Student: The target is an autophagy-related protein from Piroplasmida: MVVNLDEELDDILAERKNEVSRLRSKFRNRIPVICIPSHNNPFKIERSKFLVPVNMMYGEFKYLLQKHLNCQLMDDPHYYGKNSTVYLYVNNKIPKMSTLLGDLFRKHKSEDGILYMVYSSENTLG

The starting design is a 65-residue minibinder: GEKIIVEKDGDNYIVRIVDSDSDEEASEKVSKEDKTVVIDVENYVVFIDVEEIKSGKKSVWKLNL

Folding the sequences together gives this model.
Amino acid sequence: MVVNLDEELDDILAERKNEVSRLRSKFRNRIPVICIPSHNNPFKIERSKFLVPVNMMYGEFKYLLQKHLNCQLMDDPHYYGKNSTVYLYVNNKIPKMSTLLGDLFRKHKSEDGILYMVYSSENTLG
Amino acid sequence: GEKIIVEKDGDNYIVRIVDSDSDEEASEKVSKEDKTVVIDVENYVVFIDVEEIKSGKKSVWKLNL
Repeated sequence: MVVNLDEELDDILAERKNEVSRLRSKFRNRIPVICIPSHNNPFKIERSKFLVPVNMMYGEFKYLLQKHLNCQLMDDPHYYGKNSTVYLYVNNKIPKMSTLLGDLFRKHKSEDGILYMVYSSENTLG
Repeated sequence: GEKIIVEKDGDNYIVRIVDSDSDEEASEKVSKEDKTVVIDVENYVVFIDVEEIKSGKKSVWKLNL
């Protein structure tokens, strides 16, 4: 059997959808979020795939992500003493801190069923 | 597969990861100042609100890995 690129992509997307569906059935009332670095090459978050409660506020999620990144950067001597504020975007906008992640998911999830966010160390998408 | 058990212990929470194929388990104590327990499951980081644990004395998640 010859497998072309389009068939492999379809298989990957199907596997991702199955993975998400299985995890959501076990951890109910949560939504899948994947954080992607902006084009301007900000620091890379080592763990970028999340399953978060629908009733968590965007501000709470951003705080946890910022905390994790700060710990990661303190372990790297090239970033000693540098504060790295994370700007976290949904649909090219920074949501209000009190916005529920479930609302963002319903409004902005991708066709694969995942809510994507873009993170940057700058106050612009670049 | 692995089984994740979260229990309330006084003012703290204990997260236990138990391998169903062995007697080995690992545990971590989480203080009441932490609002969220974070666990790694497969390729995802799963956030658990401690209020979910308070409403039920014990929460158990079974994973088929």

Where does it sit?

Tutor: Its fifth strand pairs with the backbone of target Lys49 and Leu51, amid hydrophobic residues such as Phe27 and Phe50 and basic ones such as Arg30 and Arg47. Every structure and binding outcome here is predicted by computation, not measured.

Student: What do the mutations F47N and N64M do?

Tutor: This variant is expected to be a much weaker binder, with no reliable pose. Binder Phe47, on strand five, lay against target Phe50, Val52, Met56, Phe61 and Leu64, while loop residue Asn64 only grazed the target. A polar asparagine probably suits that greasy patch poorly, though the mutations aren't separated.

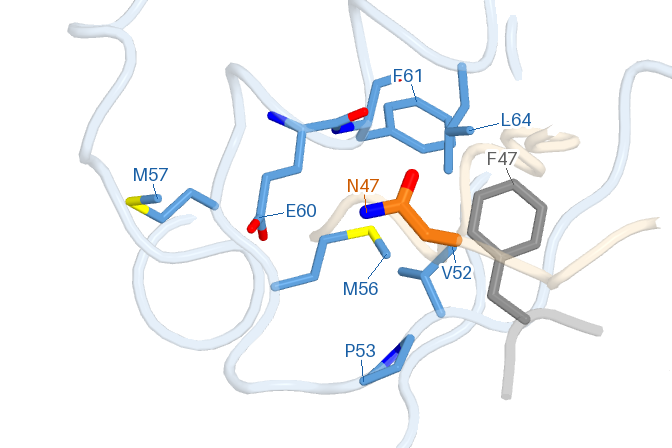
F47N laid onto the earlier pose near target Val52, Met56, Phe61 and Leu64, with the old side chain gray, the new orange and target residues blue. The close-ups each come from a single predicted structure, whose polar contacts are dashed; a bond that most other predictions lack is treated as absent in the text.

Student: And V46I, on the same strand?

Tutor: It is expected to be a stronger binder and becomes the reference for further comparisons. Valine touched target Phe27 and Leu51; isoleucine also reaches Arg30. Its extra carbon may fill the space better, although the whole pose shifts too.

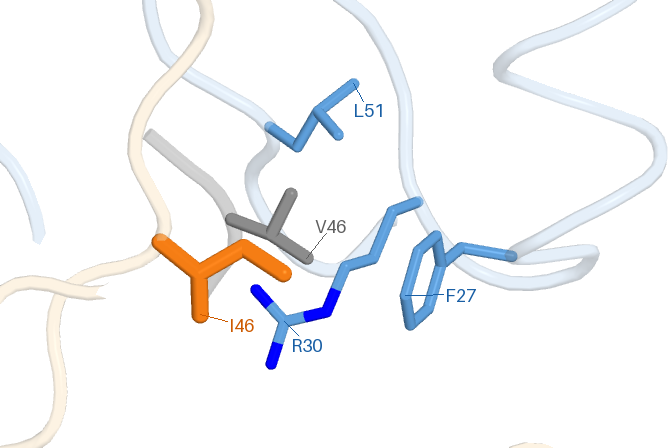
V46I beside target Phe27, Arg30 and Leu51.

Student: What about K35G with I46Y?

Tutor: A much weaker binder is expected, and its placement is uncertain. Binder Lys35 only brushed target Lys67, whereas Ile46 sat within the interface. Tyrosine may be too bulky there, or glycine may loosen the loop.

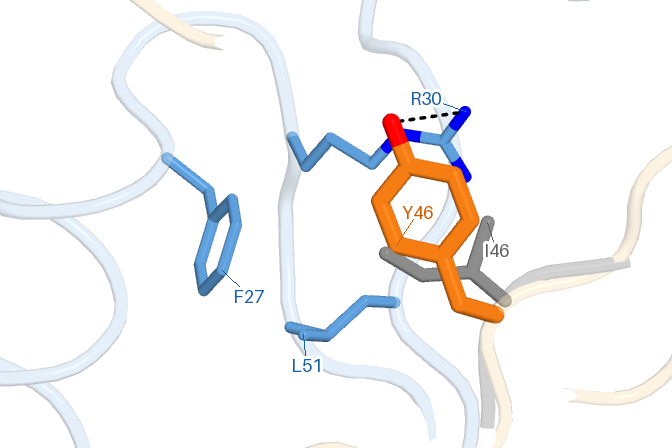
I46Y with target Phe27, Arg30 and Leu51.

Student: How does K58Y fare?

Tutor: It too is expected to be a far weaker binder, without a dependable pose. Binder Lys58, in a loop, had no lasting target contact, so the contacts don't explain this.

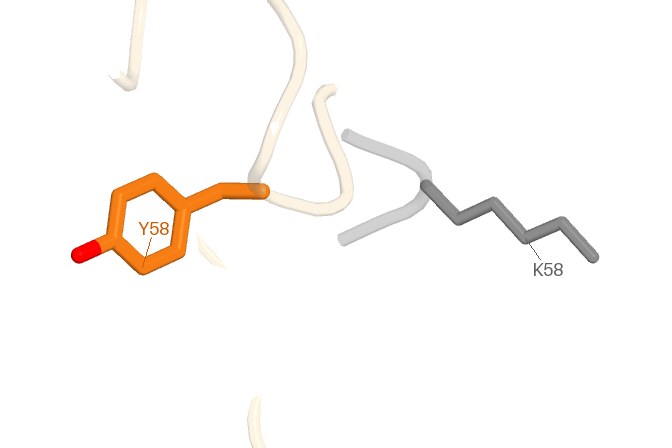
K58Y laid onto the earlier pose, with no target residue close enough to draw.

Student: What of T36E and V45D?

Tutor: Together they give what is expected to be a stronger binder, the new reference. Binder loop position 36 trades contact with target Lys67 for a hydrogen bond to His68. Binder Asp45 keeps the strand pairing and forms a salt bridge with target Arg47, which binder Asp40 gives up. Either polar contact might contribute.

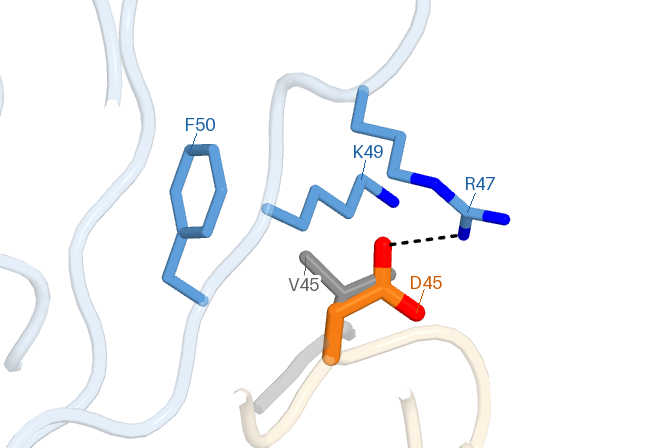
V45D beside target Arg47, Lys49 and Phe50.

Student: And E25L, D45V and F47L?

Tutor: That variant is expected to be a much weaker binder and cannot be placed reliably. Valine cannot keep the salt bridge to target Arg47, leucine offers Phe50 and Leu64 of the target less surface, and binder Glu25, on strand three, only skimmed target Phe27. No single mutation can be blamed.

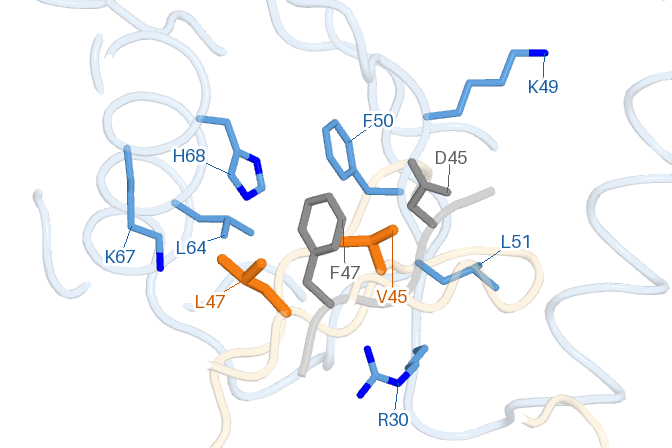
F47L and D45V laid onto the earlier pose, near target Lys49, Phe50, Leu64 and His68.

Student: What happens with D21E and S22D?

Tutor: Expect a far weaker binder. In this binder loop, Asp21 hydrogen-bonded to target Asn29, and Ser22 to the backbone of target Lys26. Neither replacement holds a contact, suggesting that the loop depends on side-chain length or serine's hydroxyl.

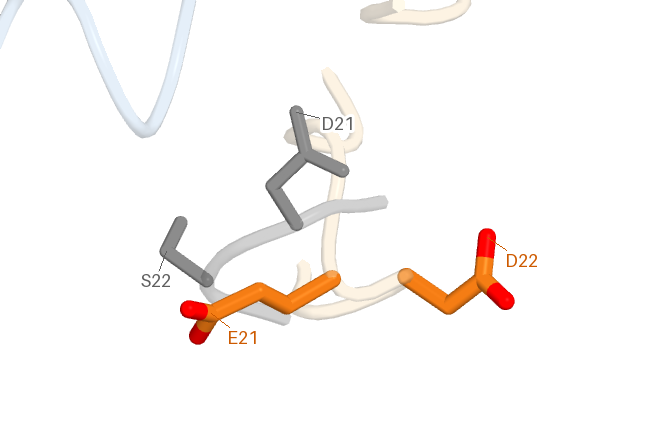
S22D and D21E, with the old binder laid onto the new pose and no target residue close enough to draw.

Student: How about I17T with E24K?

Tutor: The expectation is a much weaker binder, with no trustworthy pose. On binder strands two and three, Ile17 rested against target Phe27 and Glu24 against target Lys26. Threonine is less hydrophobic, and lysine brings like charges together; either could hurt.

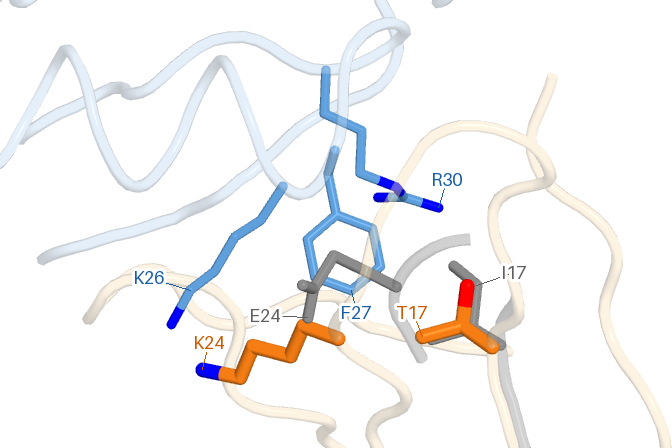
E24K and I17T laid onto the earlier pose, near target Lys26, Phe27 and Arg30.

Student: And D21L, E36L and D45E?

Tutor: This is expected to be a far weaker binder. Binder Glu45 retains the salt bridge to target Arg47, but the leucines forfeit hydrogen bonds to target Asn29 and His68, although binder Leu36 still touches the latter. Those polar losses are a plausible cause.

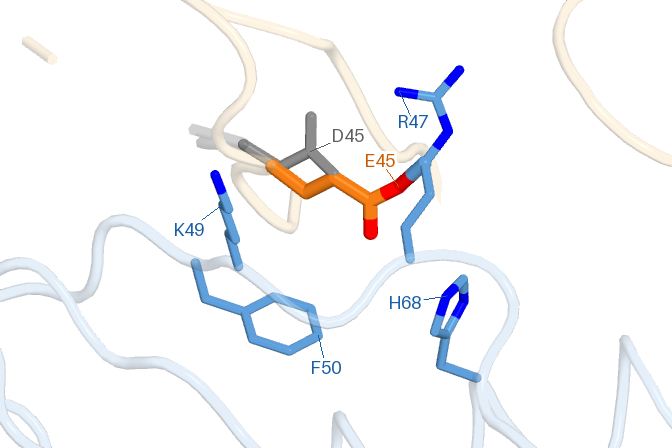
D45E among target Arg47, Lys49, Phe50 and His68.

Student: What do E33K, Y44W and F47L give?

Tutor: A variant expected to be a stronger binder, so all three enter the reference. On strand five, Trp44 keeps tyrosine's hydrogen bond to target Glu19 and its pocket contacts, including target Leu23, Pro32 and Ile34, and also reaches Ile114. Binder Leu47 still touches target Phe50 and His68 but loses Arg47 and Leu64, while binder loop position 33 stays out of contact. Fuller pocket filling is a likely reason, though nothing isolates it.

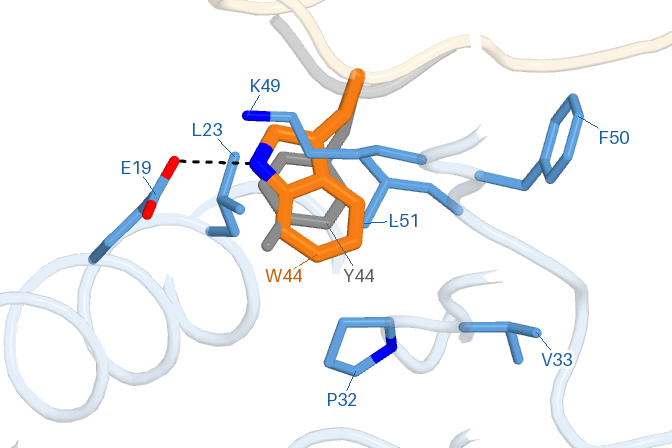
Y44W among target Glu19, Leu23, Pro32, Lys49 and Leu51.

Student: What about K3R?

Tutor: It is expected to be about as strong a binder, so the reference stays. Neither side chain on strand one engages the target.

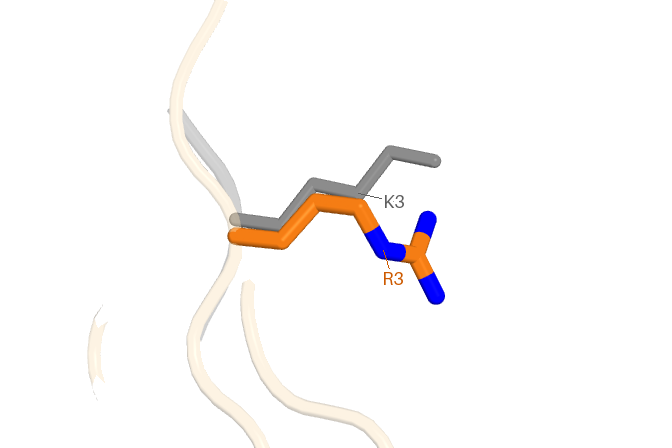
K3R, with no target residue close enough to draw.

Student: And E36T with D45V?

Tutor: Predicted binding is about the same, and neither is kept. Binder Thr36 also hydrogen-bonds to target His68, and binder Val45 preserves the strand pairing without the salt bridge. These acids seem dispensable in this reference.

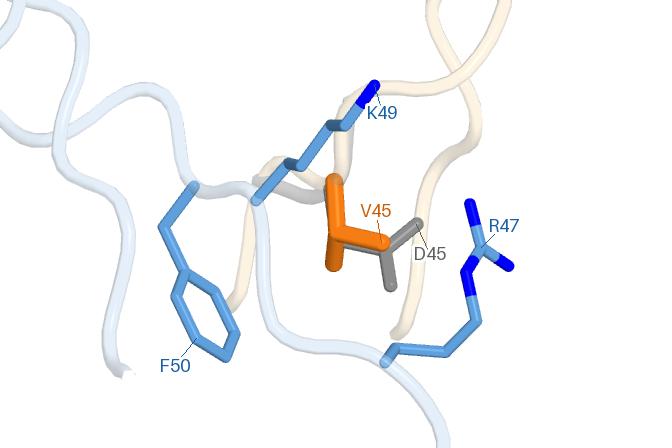
D45V beside target Arg47, Lys49 and Phe50.

Student: What does D45V do alone?

Tutor: A comparable binder is expected, leaving the reference unchanged. Valine loses the salt bridge but still lies against target Arg47 and Phe50, so backbone pairing probably matters more here than charge.

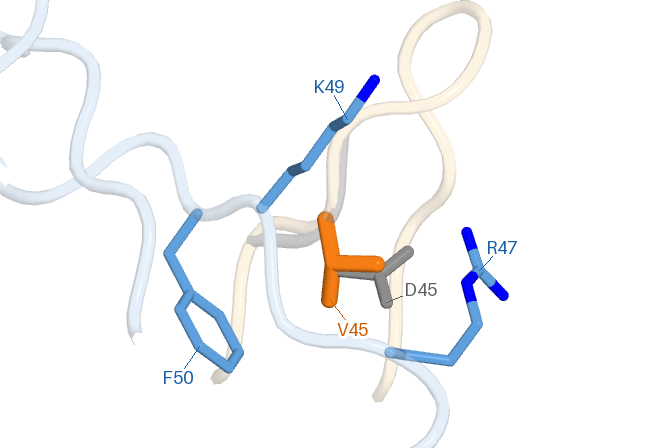
D45V alone, with target Arg47, Lys49 and Phe50.

Student: How do E52M and K58Y fare?

Tutor: The variant is expected to be neither a stronger nor a weaker binder, and isn't adopted. Met52, in the binder's helix, gains contact with target Tyr63, while binder position 58 still makes none. The contacts don't explain why K58Y is tolerated here but not earlier.

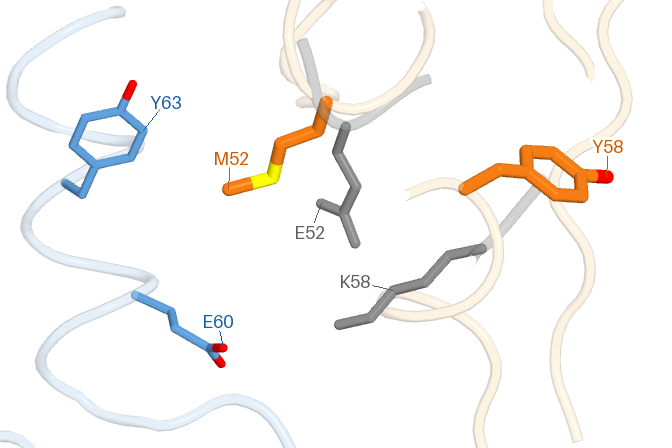
E52M and K58Y, with target Glu60 and Tyr63.

Student: What of D19S, S22D and A26S?

Tutor: A much weaker binder is expected. Binder Ser19, on strand two, loses aspartate's hydrogen bonds to target Arg28 and Asn29, and binder Asp22 loses serine's hold on target Lys26. Binder Ala26 had little contact to lose. Both variants containing S22D fare badly, which points to this polar network without isolating one residue.

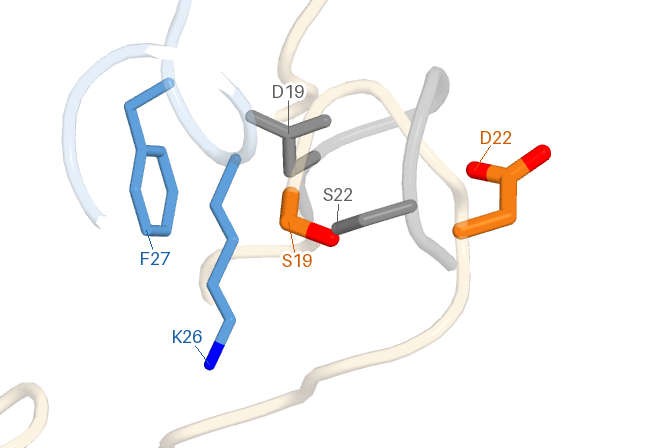
D19S and S22D near target Lys26 and Phe27, with the old binder laid onto the new pose.

Student: And E42D with N43D?

Tutor: It is expected to be a similarly strong binder, so the reference stands. In this binder loop, the shorter Asp42 keeps the salt bridge to target Lys26 but not Arg22. Binder position 43 bonds to target Arg47 through its backbone, which either residue can supply.

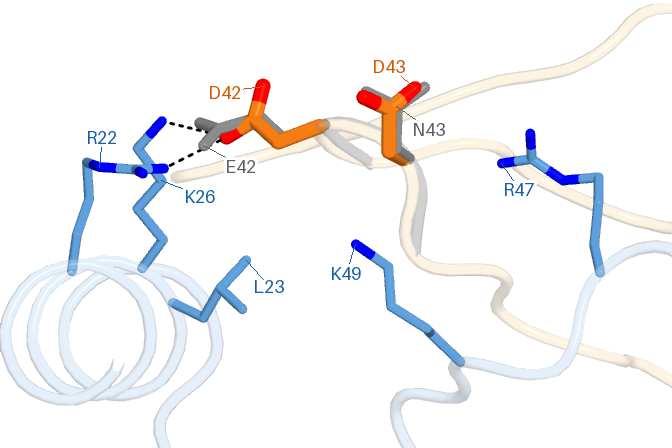
E42D and N43D near target Arg22, Lys26 and Arg47.

Student: Which design is best overall?

Tutor: The one carrying E33K, T36E, Y44W, V45D, V46I and F47L. It is expected to be a much stronger binder than the start, with a confidently modelled interface: GEKIIVEKDGDNYIVRIVDSDSDEEASEKVSKKDKEVVIDVENWDILIDVEEIKSGKKSVWKLNL

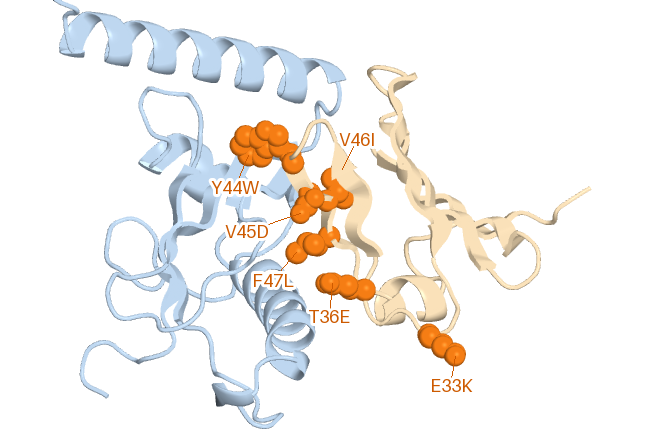
The final complex, with the target pale blue, the binder pale orange and side chains that differ from the start as orange spheres.

Student: So what does this target want from a binder?

Tutor: The predictions favor a strand paired with target Lys49 and Leu51. It carries a large aromatic at binder position 44, isoleucine at 46, and a hydrophobic residue such as leucine or phenylalanine at 47. Position 45 accepts aspartate or valine, and 36 accepts glutamate or threonine as a partner for target His68.

They also favor keeping binder Asp19, Asp21 and Ser22, which hydrogen-bond along the target from Lys26 to Asn29. They argue against disturbing that network, and against tyrosine at binder position 46, asparagine at 47, or threonine at 17 with lysine at 24, though each of these warnings comes from combined mutations.